Side-chain replacements in a nanobody modelled against an (S)-ureidoglycine aminohydrolase cupin domain

The starting design was a 119-residue nanobody with this sequence: QVQLAETGGGLVQPGGARTLSCAASESIKRLDVMGWYRQAPGKPRELVAEISKRGVTVYGDSLKGRFTISRDNAANTVNLQMNNLAPEDTALYYCNARRVIGTLSAEYWGQGTQVTVSS

Its target was an (S)-ureidoglycine aminohydrolase cupin domain-containing protein from Actinomycetes, possibly a single domain of it: MTTPHPVPAQRDHIEGRNLPPMAMWPAEMMPRPIASNRNAVWYAGEELISCVYEADDGTVAFTDLPYDEHVHILNGRAVLTSSDGRVDTYGPGDWFVAPKGWSGTWEMTGGYRELIVFHAASLVKAAKEWGID

Predicted complex (target, then binder):
Amino acid sequence: MTTPHPVPAQRDHIEGRNLPPMAMWPAEMMPRPIASNRNAVWYAGEELISCVYEADDGTVAFTDLPYDEHVHILNGRAVLTSSDGRVDTYGPGDWFVAPKGWSGTWEMTGGYRELIVFHAASLVKAAKEWGID
Amino acid sequence: QVQLAETGGGLVQPGGARTLSCAASESIKRLDVMGWYRQAPGKPRELVAEISKRGVTVYGDSLKGRFTISRDNAANTVNLQMNNLAPEDTALYYCNARRVIGTLSAEYWGQGTQVTVSS
């Protein structure tokens, strides 16, 4: 048996270093293509999963998010345009939730990097129920 | 957890044709993008072609319209038709698939199948 200990986010990930490449979204999801992106899952526990995501400038369109995503902006700028036309803009130090059911575009500029937290059971459920476009 | 299996590699003469096939352990309708990458010795892996579950295709710059990617839902495969093959097409060809879940993307690779173009 091992004693559980606190797990810190990696400083280099937070600062945008040593992030592994991430698979790119389908081309039709990117009204403005992202040249490259990267993602490190630094914690994956029974109750939550967290990662650091970083992307070159671009825009991704999401439809009907399957769960809440807590997002903390580490660098750059996010402009979220919801399907009803509401525009929300976030920069470093801002945080928000992209809620389950959200549809819209997510513009990423200026060396965009974010910390994301997910509810682990919800992510697992969504992964098993996939096929919802 | 998605397993990908490539078939169709082998030796082919210059100017010849070949079809590569990639079978997935799950329904390909559940995979947001499937495609082919290749890697020749001493070179970086490069995109050959990919197709989304909605049928949108993207091709690598060096192919000059010689390759066609398609989905075969009945066979549960993604296929790469390669025509007018040349020695520079000699490479290990890998199947790739991606899933989008929320704002994350997961990636899966096959073992690769060798295509060798020789006179």
């Amino acid at each position: 048996m091992t004693t559980p200990h606190p797990v810190p986010a990696q400083r280099d990930h937070i600062e945008g270093r040593n992030l592994p490449p991430m698979a790119m979204w389908p081309a039709e999801m990117m009204p403005r293509p992202i040249a490259s992106n990267r993602n490190a899952v630094w914690y994956a526990g029974e109750e939550l999963i967290s990662c650091v995501y970083e992307a070159d400038d671009g825009t991704v369109a999401f439809t009907d998010l399957p769960y809440d995503e807590h997002v903390h902006i580490l660098n750059g700028r996010a402009v979220l345009t919801s399907s009803d036309g509401r525009v929300d803009t976030y920069g470093p130090g801002d945080w928000f939730v992209a809620p389950k059911g959200w549809s819209g575009t997510w513009e990423m500029t200026g060396g965009y990097r974010e910390l994301i937290v997910f509810h682990a059971a919800s992510l697992v459920k969504a992964a098993k129920e996939w096929g919802i476009d | 957890q998605v397993q990908l299996a490539e078939t169709g590699g082998g030796l082919v003469q210059p100017g010849g044709a070949r079809t590569l096939s990639c079978a997935a352990s799950e329904s390909i309708k559940r995979l947001d993008v499937m495609g082919w990458y290749r890697q020749a010795p001493g070179k970086p892996r490069e995109l050959v072609a990919e197709i989304s579950k909605r049928g949108v295709t993207v091709y690598g710059d060096s192919l000059k319209g010689r390759f066609t990617i398609s989905r075969d839902n009945a066979a549960n495969t993604v296929n790469l038709q390669m025509n007018n093959l040349a020695p520079e097409d000699t490479a290990l060809y890998y199947c790739n698939a991606r899933r989008v879940i929320g704002t994350l993307s997961a990636e899966y690779w096959g073992q690769g199948t060798q295509v060798t173009v020789s006179s």

All structures were predicted, and each binding outcome was computed from the modelled interface rather than measured. Numbering runs sequentially along each chain, without an antibody scheme.

The nanobody engaged mainly through CDR3, which lay along the target's Ala23 to Pro26 loop and reached target Tyr67, Glu69 and Phe118. CDR1 touched target Pro26 and Trp130, and CDR2 met target Glu28. Each variant was made from and compared with the working design, the best so far.

Variant 1 combined p.Arg99Pro, p.Gly102Pro and p.Leu104Ile and ranked much lower. Binder Arg99 had contacted target Ala127 and Trp130, and binder Leu104 had rested on target Phe118. The variant could not be placed reliably, perhaps because the prolines restricted the CDR3 backbone.

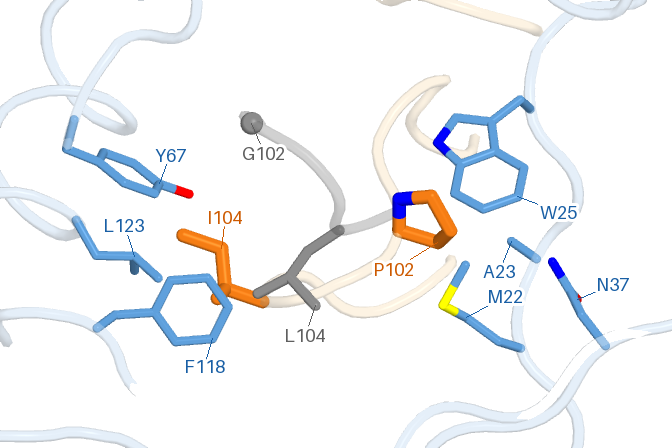
Variant 1 laid onto the earlier pose, showing p.Leu104Ile and p.Gly102Pro with target Tyr67 and Phe118 (old side chains gray, new ones orange, target residues blue). Dashes in these pictures mark polar contacts in a single prediction; only those that persist from model to model count as bonds in the text.

Variant 2, with p.Thr103His and p.Leu104Tyr, was predicted to bind more tightly and became the working design. Threonine had contacted target Phe62 and Glu69. Histidine reached target Trp25, Tyr53 and Ile116 and hydrogen-bonded to target Glu69 and Glu114, suggesting a pocket suited to a larger hydrogen-bond donor. Binder residue 104 moved from target Phe118 to Val41. The contributions of the two replacements were not separated.

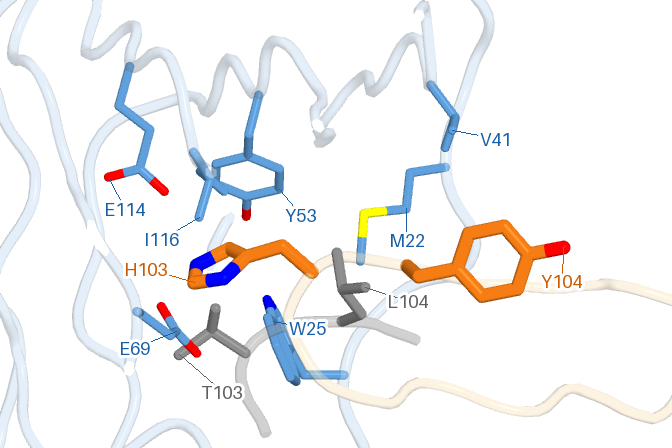
p.Thr103His and p.Leu104Tyr with target Trp25, Val41, Glu69 and Glu114.

In variant 3, p.Lys29Arg and p.Val100Ile were predicted to be strongly deleterious. Binder residue 29 made no stable contact in either form, while residue 100 kept target Trp25 and exchanged target Ala23 for Pro26. These small changes did not explain the drop.

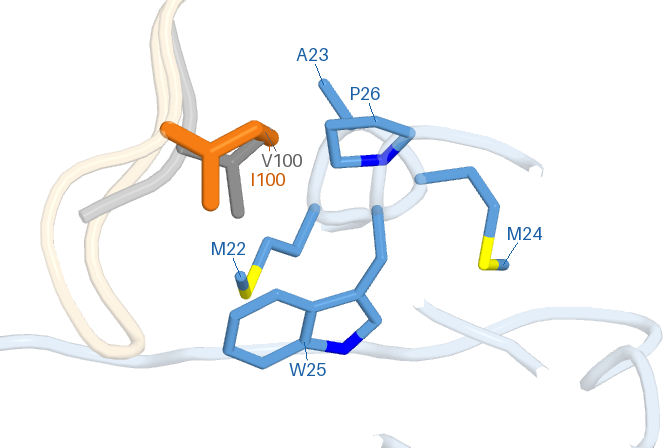
p.Val100Ile with target Ala23, Trp25 and Pro26.

Variant 4 carried p.Val33Ala, p.Val100Ile and p.His103Arg and ranked far lower, with no dependable binding position. Binder Val33 had lain against target Pro26, and alanine may have been too short to do so, although no single replacement could be blamed.

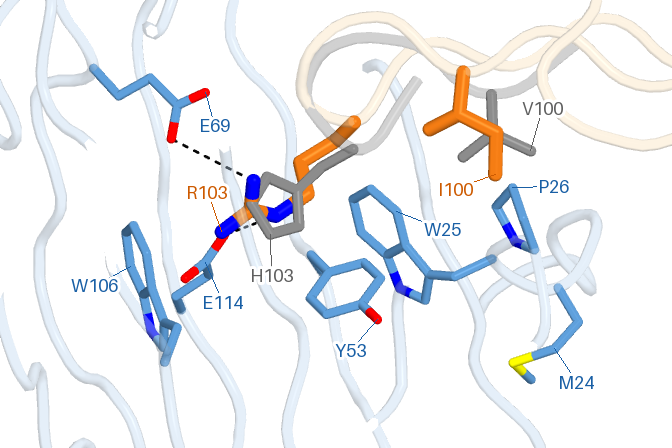
p.His103Arg and p.Val100Ile with target Trp25, Glu69 and Glu114.

The combination of p.Lys53Leu, p.Val100Tyr and p.His103Trp in variant 5 was predicted to bind much more weakly. Tryptophan contacted a broad aromatic surface, including target Phe62, Trp106 and Phe118, but lost histidine's hydrogen bonds to target Asn39 and Glu114. Binder Tyr100 bonded to the backbone of target Ala23 and Met24, while binder Leu53 gave up target Trp130. Added bulk apparently did not offset these losses.

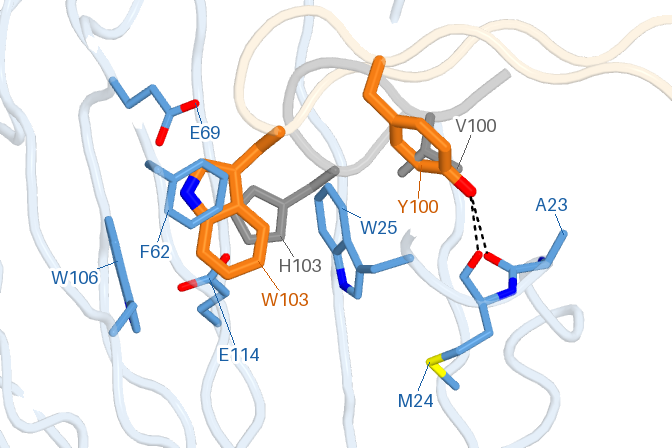
p.His103Trp and p.Val100Tyr with target Met24, Trp25, Trp106 and Glu114.

Variant 6 joined p.Lys29Arg, p.Val100Ile and p.His103Arg, ranked higher and became the working design. Arginine at 103 kept histidine's packing and its backbone bond to target Asn39, and turned the hydrogen bonds with target Glu69 and Glu114 into salt bridges. Binder Ile100 lay against target Met22, Met24 and Trp25, and binder Arg29 reached target Asp133. Only Arg103 distinguished this variant from variant 3, so it accounted for the difference between them, probably by complementing the acidic pair.

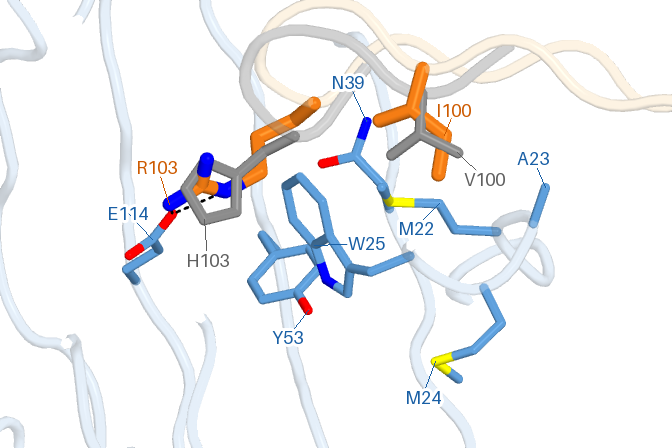
p.His103Arg and p.Val100Ile with target Met22, Trp25, Asn39 and Glu114.

Together, p.Arg30Tyr, p.Asp32Ser and p.Lys53Tyr in variant 7 were predicted to be beneficial, and all were carried into the working design. Binder residue 30 moved from target Gly131 to Trp130, which residue 32 continued to touch. Binder Tyr53 settled against target Trp130 and Ile132, where lysine had only grazed the tryptophan. Binder Glu50 also gained a hydrogen bond to the backbone of target Ala27. Uncharged, largely aromatic side chains plausibly suited this hydrophobic patch better than charged ones.

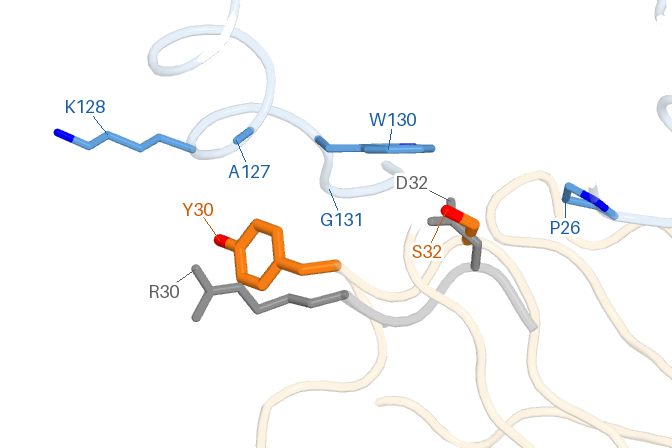
p.Arg30Tyr and p.Asp32Ser with target Trp130 and Gly131.

Variant 8, with p.Val33Leu, p.Arg54Pro and p.Gly102Ala, ranked much lower and yielded no trustworthy complex. Proline could not reproduce the salt bridge from binder Arg54 to target Glu28. The other replacements may have crowded target Pro26 or disturbed the backbone bond from binder Gly102 to target Tyr67.

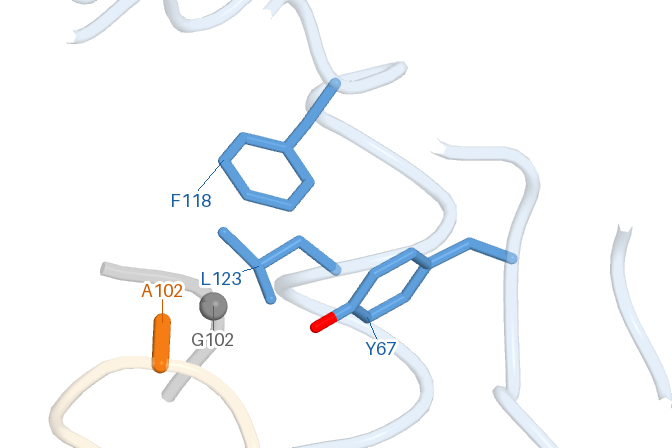
p.Gly102Ala with target Tyr67, Phe118 and Leu123.

Variant 9 introduced p.Tyr30Ser, p.Tyr53Lys and p.Arg103Phe and was predicted to bind far more weakly. The nanobody shifted, and residues 30 and 53 both left target Trp130. Phenylalanine made extensive contact with the pocket's aromatic residues but could not form arginine's salt bridges, which probably contributed to the decline.

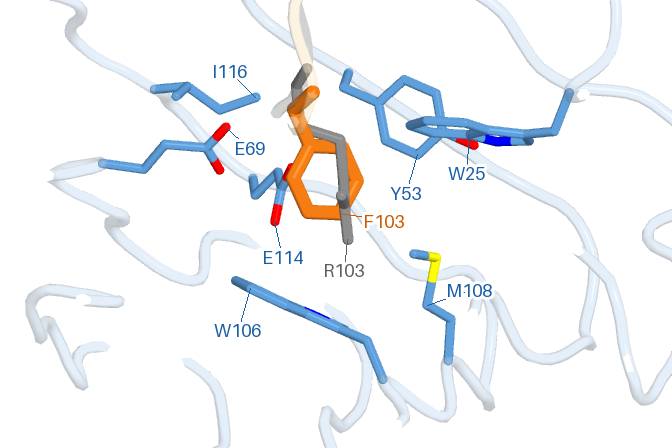
p.Arg103Phe with target Trp25, Glu69, Trp106 and Glu114, the old binder laid onto the new pose.

In variant 10, p.Tyr30Ser, p.Arg99Lys and p.Arg103Phe were predicted to be strongly deleterious. Binder Ser30 still touched target Trp130, and binder Lys99 reached target Gly131 and Ile132, where arginine had lacked a stable partner. Phenylalanine, however, lay away from the glutamates, against target Val41, Ile49, Phe118 and Leu123. The new contacts seemingly did not replace the lost charge pairing.

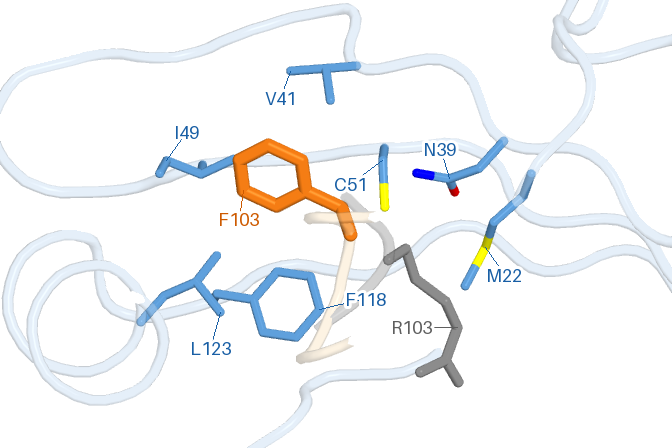
p.Arg103Phe with target Val41, Ile49, Phe118 and Leu123.

Variant 11 paired p.Tyr53Lys with p.Arg103Val and ranked lower. Binder Lys53 kept target Trp130 but lost Ile132. Valine formed no salt bridges and occupied the hydrophobic surface around target Val41 and Ile49, while binder Tyr104 lost target Val41. The contacts did not show why this decline was milder than those with phenylalanine.

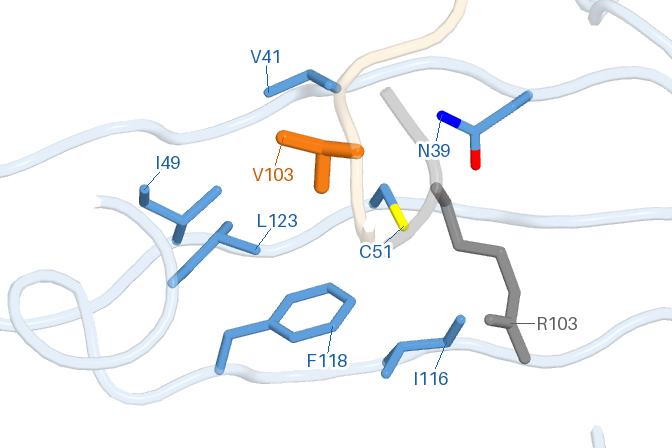
p.Arg103Val with target Val41, Ile49, Cys51 and Phe118.

With p.Ile100Lys and p.Ser105Tyr, variant 12 was expected to bind much more weakly, and its placement was uncertain. Isoleucine had lain against target Met22 and Trp25, a nonpolar setting that may disfavor a charge. Serine had bonded to the backbone of target Ala23, where tyrosine may have been too large.

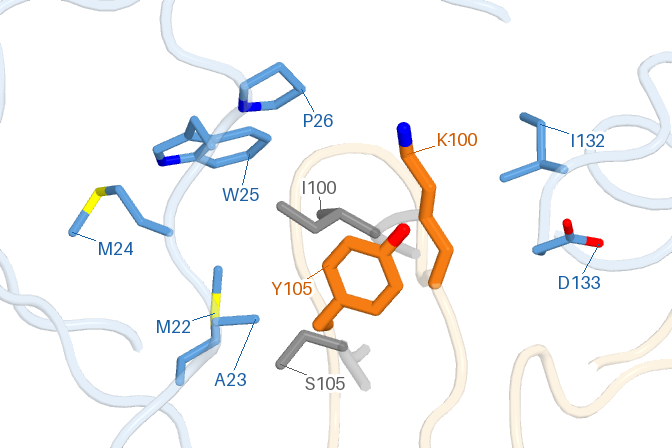
p.Ile100Lys and p.Ser105Tyr with target Met22, Ala23 and Trp25.

Variant 13 placed p.Ser52Ile and p.Val58His in CDR2 and ranked far lower, without a credible docked position. Isoleucine lacked the hydroxyl with which binder Ser52 had bonded to target Glu28. Histidine may have fitted poorly where binder Val58 had met target Ala27 and Glu28.

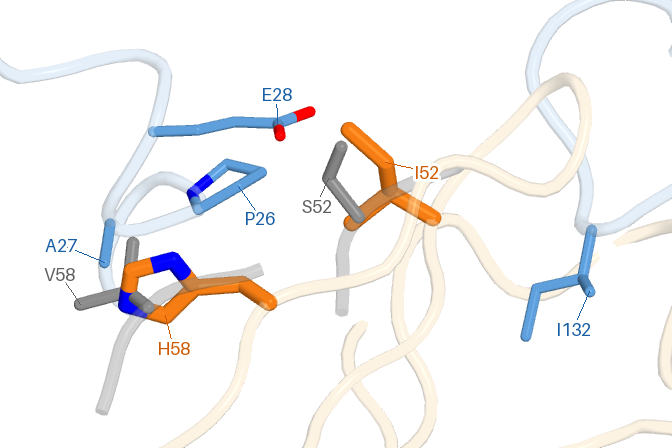
p.Ser52Ile and p.Val58His with target Ala27 and Glu28.

The pair p.Ile100Phe and p.Ser105Ala in variant 14 was predicted to be strongly deleterious. Phenylalanine added contacts with target Met24 and Pro26, but alanine lost serine's bond to target Ala23, and binder Arg98 lost its bond to the backbone of target Trp25. Hydrogen bonding along this loop appeared to matter more than extra packing.

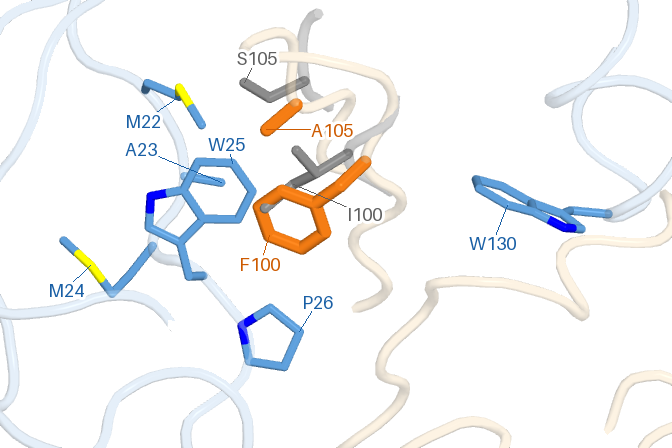
p.Ile100Phe and p.Ser105Ala with target Ala23, Met24, Trp25 and Pro26.

Variant 15, comprising p.Val56Asn, p.Ile100Trp and p.Tyr104Phe, ranked much lower and could not be positioned with confidence. Binder Val56 had touched target Glu28, and binder Tyr104 had covered target Val41, Ile49 and Leu123. Tryptophan may have overfilled the site beside target Met22 and Trp25, consistent with the other variants bearing a ring at 100.

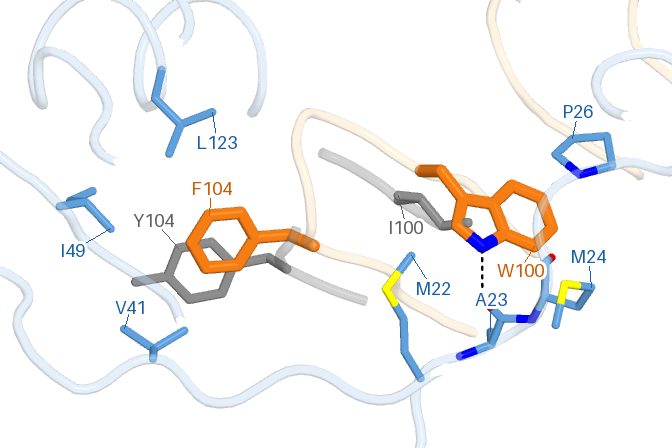
p.Ile100Trp and p.Tyr104Phe with target Met22, Val41, Ile49 and Leu123.

Variant 16 carried p.Tyr30Leu and p.Arg98Trp and was predicted to bind far more weakly, with no reliable arrangement. Leucine removed the ring that had met target Trp130. Tryptophan was unlikely to reproduce the hydrogen bonds from binder Arg98 to the backbone of target Met24 and Trp25.

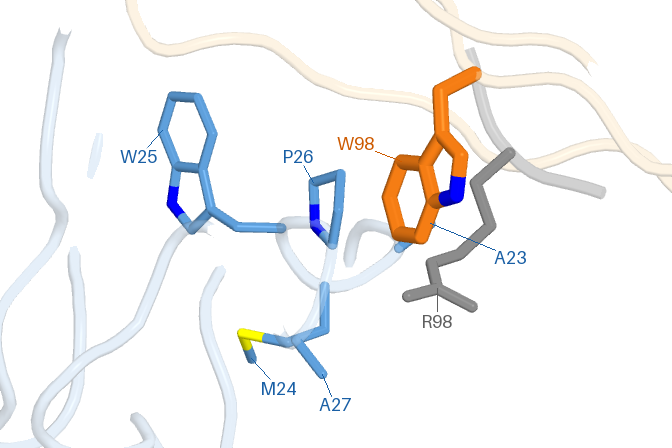
p.Arg98Trp with target Ala23, Met24 and Trp25.

In variant 17, p.Glu50Leu, p.Tyr53Phe and p.Val58Arg ranked far lower, and the model did not settle on a position. Phenylalanine preserved the ring that had met target Trp130 and Ile132. Likelier causes were the loss of the bond from binder Glu50 to target Ala27, or a long arginine replacing the compact valine beside target Ala27 and Glu28.

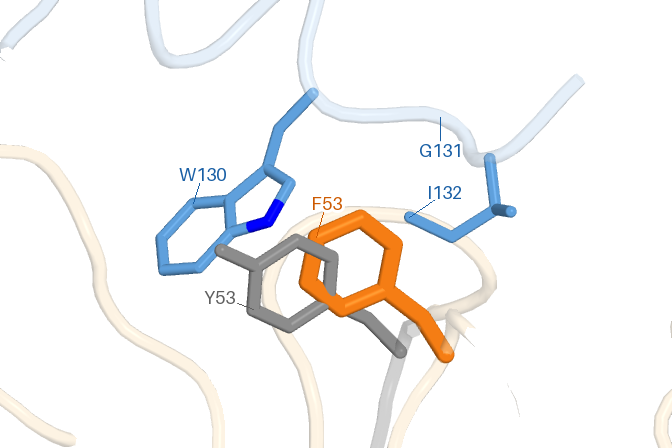
Variant 17 laid onto the earlier pose, showing p.Tyr53Phe with target Trp130, Gly131 and Ile132.

Variant 7 was the best design overall, ranking far above the start with a confidently predicted interface. Relative to the start, it carried p.Lys29Arg, p.Arg30Tyr, p.Asp32Ser, p.Lys53Tyr, p.Val100Ile, p.Thr103Arg and p.Leu104Tyr.

Its sequence was: QVQLAETGGGLVQPGGARTLSCAASESIRYLSVMGWYRQAPGKPRELVAEISYRGVTVYGDSLKGRFTISRDNAANTVNLQMNNLAPEDTALYYCNARRIIGRYSAEYWGQGTQVTVSS

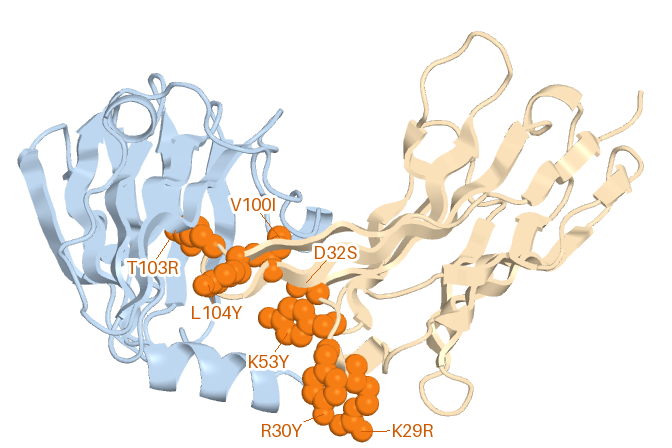
The final complex, with the target pale blue, the binder pale orange and side chains that differ from the start as orange spheres.

The predictions favored, most clearly, a long, positively charged side chain at binder position 103, pairing with target Glu69 and Glu114 in an otherwise largely aromatic pocket. Other preferences were less certain because replacements came in groups. They included tyrosines at binder 30 and 53 against the target's Trp130 patch, and at binder 104 against target Val41, Ile49 and Leu123. Along the target's Met22 to Pro26 loop, the models favored branched aliphatic residues at binder 33 and 100, with Arg98 and Ser105 bonding to the loop's backbone. Around target Ala27 and Glu28, they favored keeping binder Glu50, Ser52 and Arg54 as polar partners and valines at 56 and 58. They disfavored variants with rings or lysine at binder 100, hydrophobic residues at 103, prolines in the contacting loops or any replacement of Gly102, and those that traded hydrogen bonds or salt bridges for bulk.